A methionine juts from a helix in the middle of this site, its greasy side chain offering a natural foothold for a binder. It belongs to a sensor histidine kinase from Rhizobium, possibly just one domain of that protein, and our binder is a helical miniprotein of 91 residues.

Target: MSADLKDLLQQAAGETWSDRISCNGPIVHLGPSKILGASMIFHELATNAVKYGALSKNDGTVRVTWALEEGLAGRTYVNCRWHEHNGPSVQPPQRKGYGTEMIEGTAAHLGGRVELSYAPEGLAATIRIPV

Starting binder: SVDDLPDPRPLRELLRRNPGIRPSADDLLFFFDFYRRLGPPAERFDRAALERAIRRGDYRRQIDLLFDVVDAALRVMRREARRERRRLGLR

Predicted complex (target, then binder):
């Protein structure tokens, strides 16, 4: 059984935040072995956005876009990009918090990776996981 | 505010209602161990109970045990966020 990526993103955001998180990309179905991990990554990103990021401010937003990519050995990956806008100024943390460790460790656990960019205009995350 | 943190209950219900989306044993134990480190010291999170639920194929029990730990970790995160705001003089 598989799940739609957009639905997982919207579930992680919940009713409170879904209007401020835009989700755009092709229809992508994640296999059953990817659903829990992907949902936890999105939940943690949304949580961080509310606590410290764009969603901590009234006019802050998140834009999520994704595309399918072919990786090594012809394995298909989703490349998902999480971009925060109109939030407080962002600086790289001195130490990784538990949320960052979870996001990076979960992506690796799923056979992918996450890259985080702490630009002053907002956090950007690139999540690559096999589908 | 920190009281409006994203709610994990919809994911819990999705997994409980859809046995075909069964997380692997490795996934369950990975997330259990991760969130257990964040939970309050006084709460008991029985890893052996999760392992038994996995061996028995008890899906509902597996999800309930995992999300008990997740909920405890969220309570810790909310308390720490409130404490930090008080330390900074914020409301």
């Amino acid at each position: 059984m598989s799940a739609d990526l957009k639905d997982l993103l919207q579930q992680a955001a919940g009713e409170t935040w879904s209007d401020r998180i835009s989700c755009n990309g092709p229809i992508v179905h994640l296999g059953p072995s990817k659903i829990l991990g992907a949902s936890m990554i999105f939940h943690e990103l949304a949580t961080n956005a509310v606590k410290y990021g764009a969603l901590s401010k009234n006019d802050g937003t998140v834009r999520v876009t994704w595309a399918l990519e072919e990786g090594l050995a012809g394995r298909t990956y989703v490349n998902c990009r999480w971009h925060e806008h109109n939030g407080p100024s962002v600086q790289p943390p001195q130490r990784k918090g538990y949320g960052t460790e979870m996001i990076e460790g979960t992506a690796a656990h799923l056979g992918g990776r996450v890259e985080l960019s702490y630009a002053p205009e907002g956090l950007a995350a690139t999540i690559r996981i096999p589908v | 505010s920190v009281d409006d943190l994203p709610d994990p209950r919809p994911l819990r219900e999705l997994l409980r209602r859809n046995p075909g989306i069964r997380p692997s044993a490795d996934d369950l134990l990975f997330f259990f161990d991760f969130y257990r480190r964040l939970g309050p010291p006084a709460e008991r999170f029985d890893r052996a109970a999760l392992e038994r639920a996995i061996r028995r194929g008890d899906y509902r029990r597996q999800i309930d045990l995992l999300f008990d730990v997740v909920d405890a970790a969220l309570r810790v995160m909310r308390r720490e966020a409130r404490r930090e705001r008080r330390r900074l003089g914020l409301r």

The structures and outcomes here are plausible but unverified predictions, computed rather than measured. Every swap is in the binder, and each trial is compared with the parent sequence, the best design up to that point.

Q: With glutamine in place of both Leu11 and Arg22, is the binder predicted to become less sticky?

A: Yes, much less. Leu11, in the first helix, rests against the target's Ser39, while the loop residue Arg22 only grazes its Pro32. The variant has no reliable pose, so there are no new contacts to explain the drop.

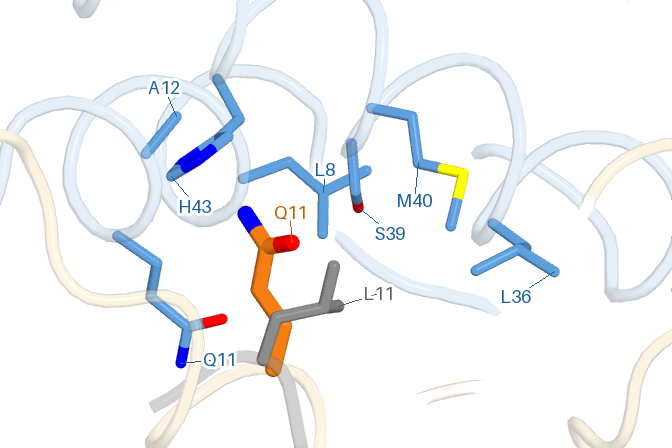
Glutamine (orange) in place of Leu11 (gray), with target residues in blue, including Ser39, Met40 and His43. In every panel, a dashed line is a polar contact in that particular model; only those that persist from model to model count as bonds in the text.

Q: Is binding expected to improve with arginine in place of Phe34 and phenylalanine in place of Ala81?

A: Yes, the prediction is better. In the second helix, Arg34 keeps the old ring's contact with the target's Met102 but lets go of its Tyr98. In the fourth helix, Phe81 reaches the target's Lys51, which alanine did not. A ring lying along lysine's carbon chain may help, though the credit is shared. Both swaps join the parent sequence.

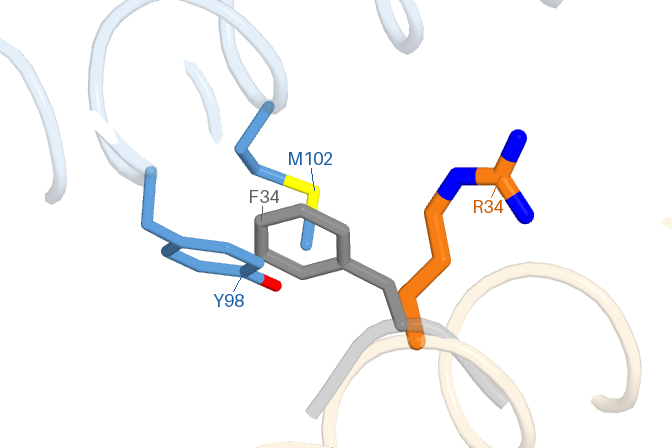
Arginine in place of Phe34, beside the target's Tyr98 and Met102.

Q: If we put arginine in place of Met77, do we lose predicted affinity?

A: No, we gain it. Methionine, in the fourth helix, hardly reaches the target's Lys51. Arginine forms a salt bridge with the target's Glu44, which seems to outweigh having the positive Lys51 nearby. Arg77 is carried forward.

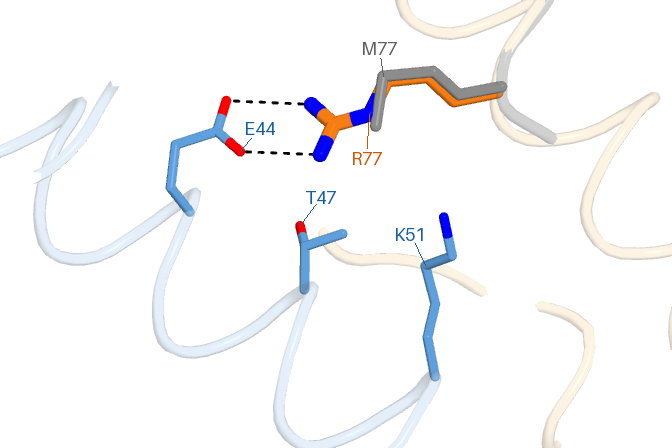
Arginine in place of Met77, with the target's Glu44, Thr47 and Lys51.

Q: Alanine in place of Pro6: good idea or bad idea for modelled binding?

A: Bad idea; predicted binding drops sharply. This proline, in the binder's opening loop, nestles against the target's Ala46, Thr47 and Val50, and alanine keeps only Ala46. The ring probably both fills that hollow and stiffens the loop.

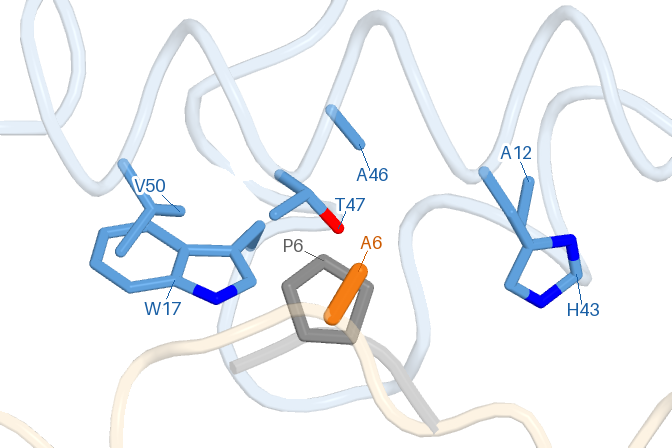
Alanine in place of Pro6, near the target's Ala46, Thr47 and Val50.

Q: With lysine in place of Leu11 and glutamine in place of Asn18, should we expect a less sticky binder?

A: Yes, far less sticky in the model. Leu11 leans on the target's Ser39 and Met40, and the loop residue Asn18 on its Met1. Neither replacement holds a steady contact, and the binder's Pro6 slips off the target's Val50. Both polar replacements for Leu11 have fared badly, suggesting a need for a nonpolar side chain, but neither came alone.

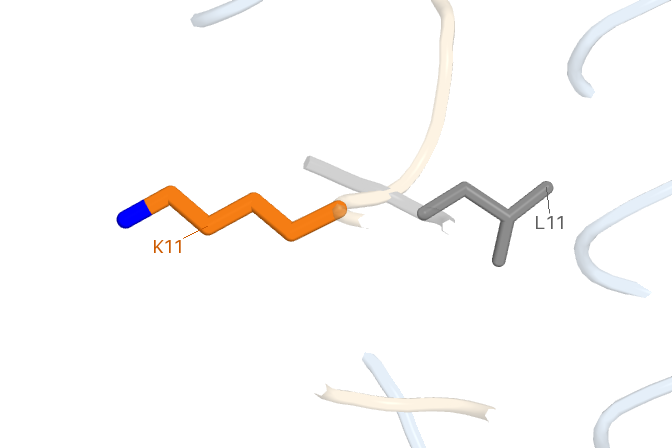
Lysine in place of Leu11, with the old binder laid onto the new pose and no target residue close enough to draw.

Q: Does the binder bind better in the model with tyrosine in place of Arg77?

A: No, it is predicted to be far worse. The salt bridge to the target's Glu44 disappears, and tyrosine merely brushes its Lys51. Like methionine before it, the ring has no positive charge to offer the nearby acid, and its rigid bulk may add to the cost.

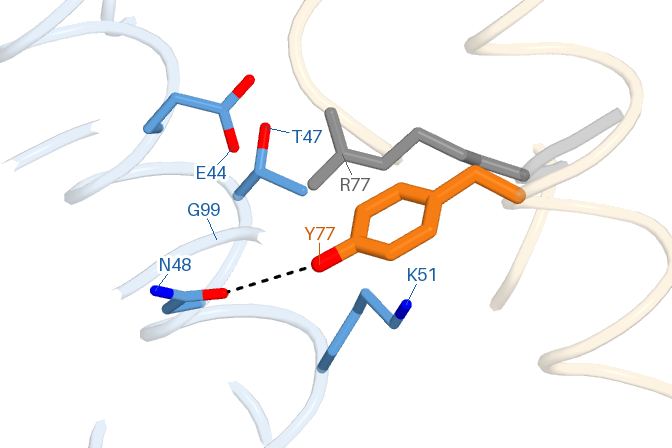
Tyrosine in place of Arg77, with the target's Glu44, Thr47 and Lys51.

Q: If we put tryptophan in place of Val2 and tyrosine in place of Asp27, does computed affinity fall?

A: Yes, steeply. Val2 skims the target's Val50, and tryptophan finds no lasting contact. In the second helix, Tyr27 trades aspartate's hydrogen bond to the target's His109 for packing against His109 and Gly37. The binder's Leu11 and Phe67 also leave the target's Met40, so the extra bulk may unsettle the fit.

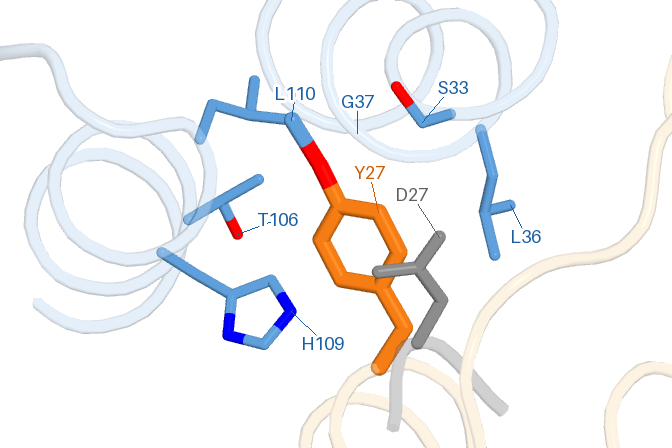
Tyrosine in place of Asp27, near the target's Gly37 and His109.

Q: Methionine in place of both Asn18 and Tyr35: good or bad for predicted binding?

A: Bad; it drops a long way. Met18 touches the target's Met1 just as asparagine does. Tyr35, in the second helix, spans the target's Met40 and Met102 and hydrogen-bonds to its Glu44, whereas methionine keeps only Met40. Losing the ring and hydroxyl is the likelier cause, though the pair leaves that open.

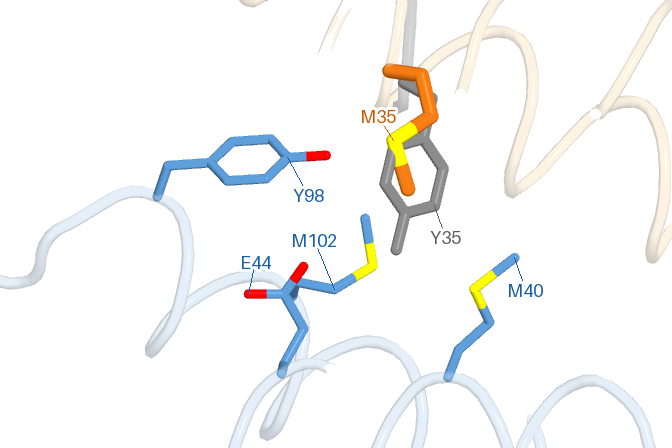
Methionine in place of Tyr35, among the target's Met40, Glu44 and Met102.

Q: With methionine in place of Leu15 and leucine in place of Phe81, does the modelled binder become less sticky?

A: No, it is predicted to be about equally sticky. Met15, in the first helix, settles more closely against the target's Leu36, and Leu81 still meets its Lys51. An aliphatic side chain apparently can stand in for the ring here. The parent sequence stays.

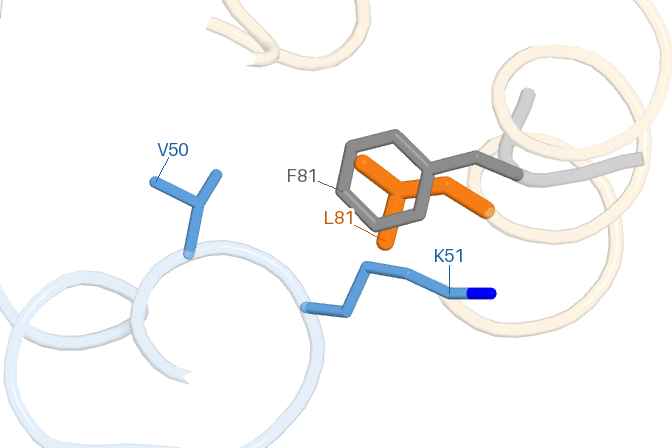
Leucine in place of Phe81, beside the target's Val50 and Lys51.

Q: Is binding predicted to be better with leucine in place of Pro8 and lysine in place of Arg77?

A: Yes, better. In the opening loop, proline touches the target's His43, and leucine extends that contact to its Met40. Lys77 stays positive but gives up the salt bridge to the target's Glu44, lying against its Tyr98 with no close approach to Lys51. Wider nonpolar coverage and less repulsion could each contribute, and the bridge itself looks dispensable. Both swaps are carried forward.

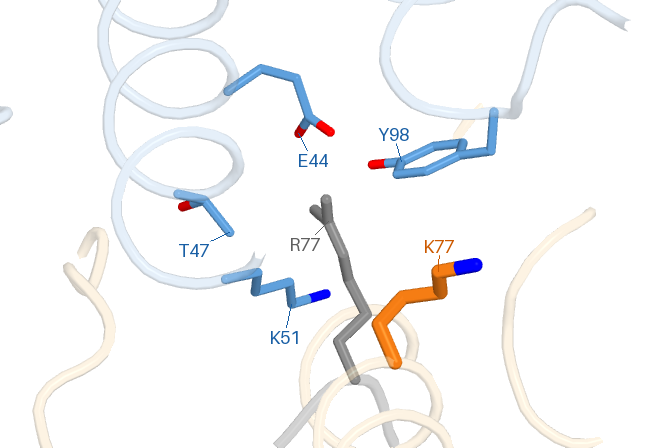
Lysine in place of Arg77, with the target's Glu44, Lys51 and Tyr98.

Q: If we put leucine in place of Arg34 and valine in place of Phe67, do we lose modelled affinity?

A: Yes, a great deal. Leu34 keeps the target's Met102 and makes a backbone hydrogen bond to its Tyr98, but loses arginine's bond to the backbone of Glu101. In the fourth helix, Phe67 presses on the target's Met40, which the shorter valine seems unable to reach. Either loss could matter.

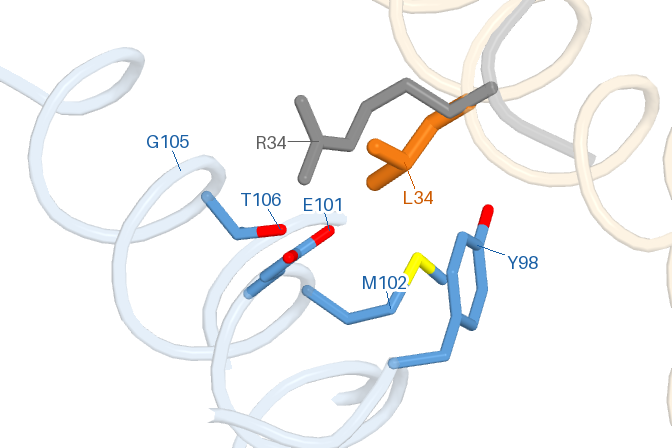
Leucine in place of Arg34, near the target's Tyr98, Glu101 and Met102.

Q: Isoleucine in place of Leu8, with tyrosine in place of Leu14: good idea or bad idea in the model?

A: Neither, really. Predicted binding holds steady. Ile8 keeps the target's His43 but not its Met40, while Tyr14, in the first helix, makes firmer contact with the target's Gln11. Loss and gain may cancel, and the parent sequence is unchanged.

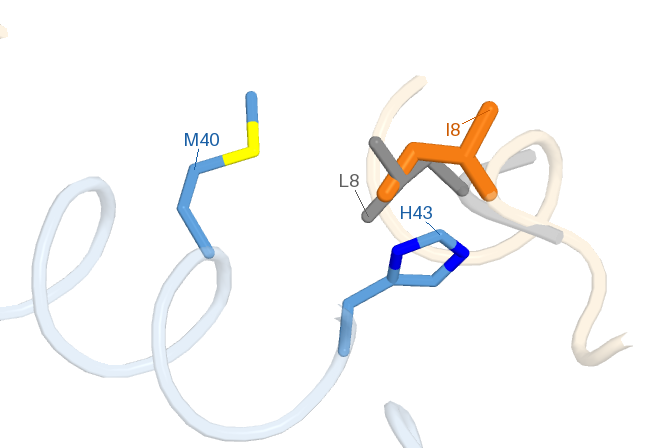
Isoleucine in place of Leu8, beside the target's Met40 and His43.

Q: With glutamate in place of Arg34 and leucine in place of Phe81, is the binder expected to be less sticky?

A: Yes, the prediction is less sticky. Glu34 hydrogen-bonds to the target's Tyr98 but leaves its Glu101 and Met102. In this parent sequence Phe81 touches the target's Tyr52 as well as Lys51, and leucine keeps only Lys51. That may make leucine costlier than before, or the loss of Met102 may be responsible.

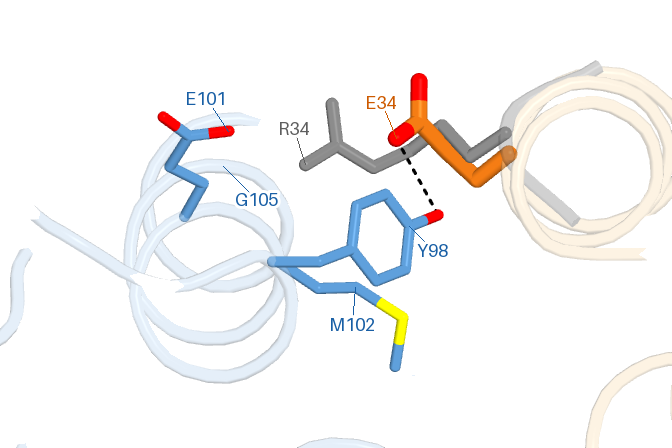
Glutamate in place of Arg34, with the target's Tyr98, Glu101 and Met102.

Q: Does computed binding improve with lysine in place of Leu8 and threonine in place of Phe81?

A: No, it gets worse. Lys8 retains the target's Met40 and His43 and adds a salt bridge to its Glu44. Thr81 hydrogen-bonds to the target's Lys51 but loses Tyr52, and the binder's Pro6 gives up its backbone bond to the target's His43. The new polar links may not repay the cost of shedding water.

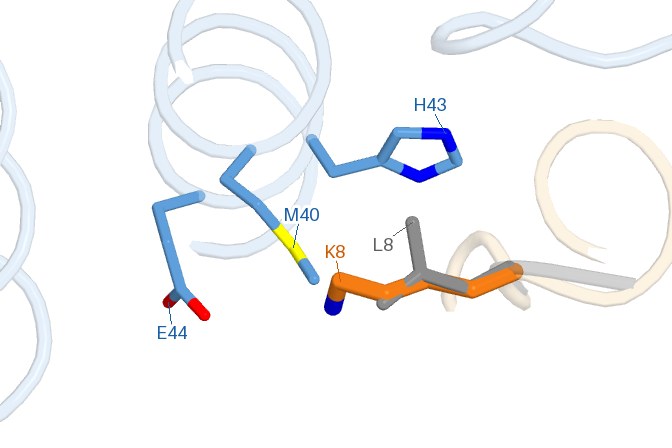
Lysine in place of Leu8, near the target's Met40, His43 and Glu44.

Q: If we put glutamate in place of Arg34 and tryptophan in place of Leu38, do we lose predicted affinity?

A: No, it is roughly kept. This time Glu34 stays against the target's Met102, though the bond to its Glu101 goes. Trp38, in the second helix, holds leucine's contact with the target's Tyr98 and adds Met102. Either tryptophan compensates or the charge at position 34 matters little. Neither swap is adopted.

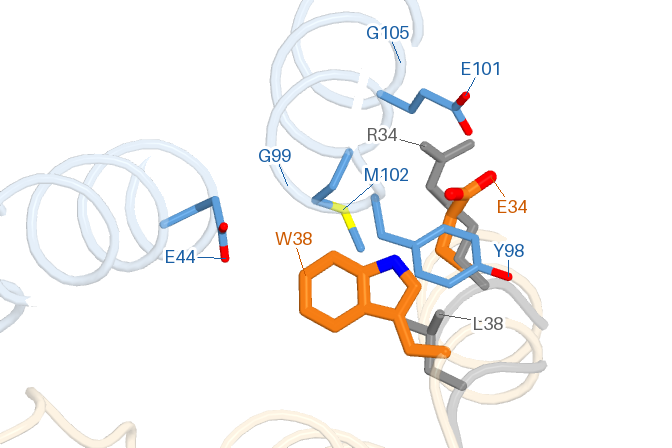
Tryptophan in place of Leu38 and glutamate in place of Arg34, by the target's Tyr98, Glu101 and Met102.

Q: Lysine in place of Glu84: good or bad for computed binding?

A: Neither; the prediction hardly moves. Both side chains only graze the target's Tyr52 from the fourth helix, probably too far out for charge to matter. The parent sequence keeps its glutamate.

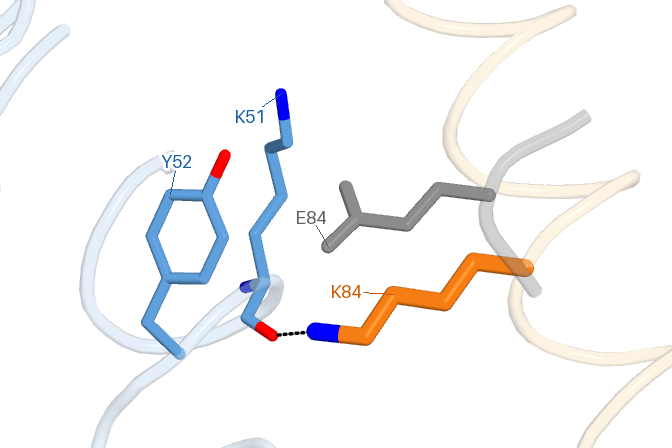
Lysine in place of Glu84, near the target's Lys51 and Tyr52.

Q: With phenylalanine in place of Ile21 and isoleucine in place of Leu66, does the binder become less sticky in the model?

A: No, it is predicted to be about as sticky. The loop residue Ile21 touches the target's Met1, Ser2 and Ile35, and phenylalanine adds Ala3 and Pro32. In the fourth helix, Ile66 loses a faint contact with the target's Leu36. Extra contact with a possibly mobile chain end may be worth little, and the parent sequence stands.

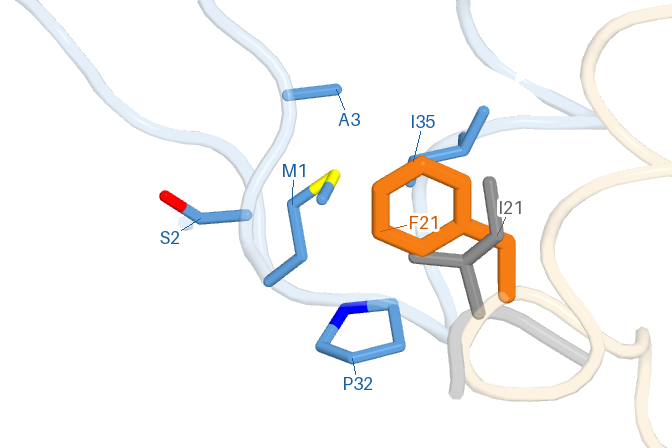
Phenylalanine in place of Ile21, among the target's Met1, Ser2, Ala3, Pro32 and Ile35.

Q: Is the binder expected to bind better with alanine in place of Pro6 and phenylalanine in place of Asp7?

A: No, the prediction is worse. Aspartate hardly meets the target's His43, while Phe7 spreads across its Gln11, Ala12, Ser39, Met40 and His43. But Ala6 loses all of proline's contacts, and the binder's Asp4 lets go of the target's Thr16 and Trp17. The new ring apparently cannot make up for the displaced loop.

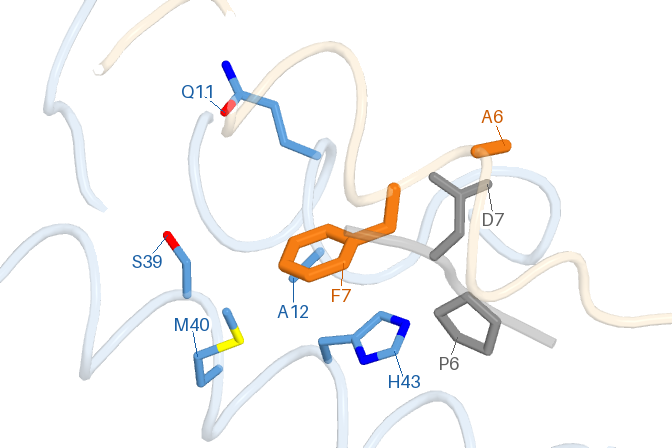
Alanine in place of Pro6 and phenylalanine in place of Asp7, with the old binder laid onto the new pose near the target's Ser39, Met40 and His43.

Q: If we put leucine in place of Asp27 and tyrosine in place of Leu66, does modelled affinity fall?

A: Yes, it falls. Tyr66 sits more firmly on the target's Leu36, but Leu27 touches the target's His109 without aspartate's hydrogen bond. That bond also vanished with tyrosine at position 27, which suggests it matters, although each swap had a companion.

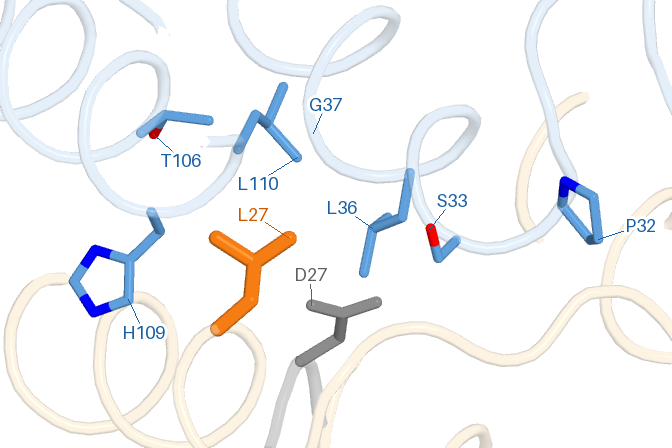
Leucine in place of Asp27, near the target's Thr106 and His109.

The best design overall has leucine in place of Pro8, arginine in place of Phe34, lysine in place of Met77 and phenylalanine in place of Ala81. It is predicted to bind far better than the start, with a confidently modelled interface.

Final binder: SVDDLPDLRPLRELLRRNPGIRPSADDLLFFFDRYRRLGPPAERFDRAALERAIRRGDYRRQIDLLFDVVDAALRVKRREFRRERRRLGLR

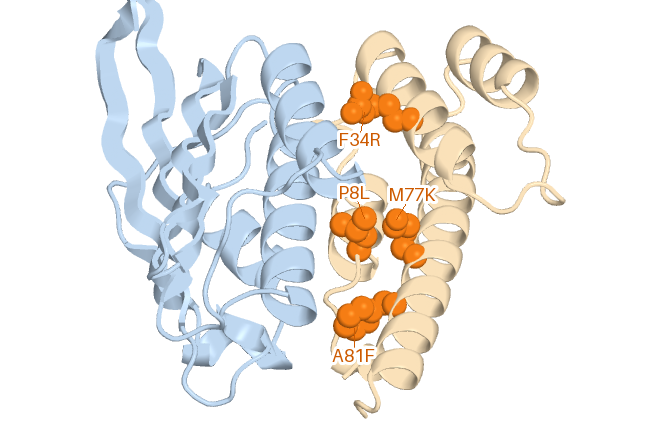
The final complex, with the target in pale blue, the binder in pale orange and side chains that differ from the start as orange spheres.

So what does this target want? The predictions favor nonpolar cover around its Met40, supplied by the binder's Leu8, Phe31, Tyr35, Phe67 and Val70, with Leu11 nearby on the target's Ser39. They favor proline at binder position 6, tucked against the target's Trp17, Ala46, Thr47 and Val50, and a long, positive side chain at 77.

With less certainty, since these swaps came in pairs, they favor a hydrogen-bonding aspartate at 27 for the target's His109, a side chain at 34 that stays against its Met102, and a large nonpolar one at 81 for its Lys51 and Tyr52. Binder positions 14, 15, 21, 38 and 84 appear more forgiving.

The predictions argue against alanine at binder position 6 and tyrosine at 77 and, more tentatively, against polar residues at 11 or smaller ones at 35 and 67. A new salt bridge or a wider contact is no guarantee of better predicted binding, especially when an existing anchor is lost along the way.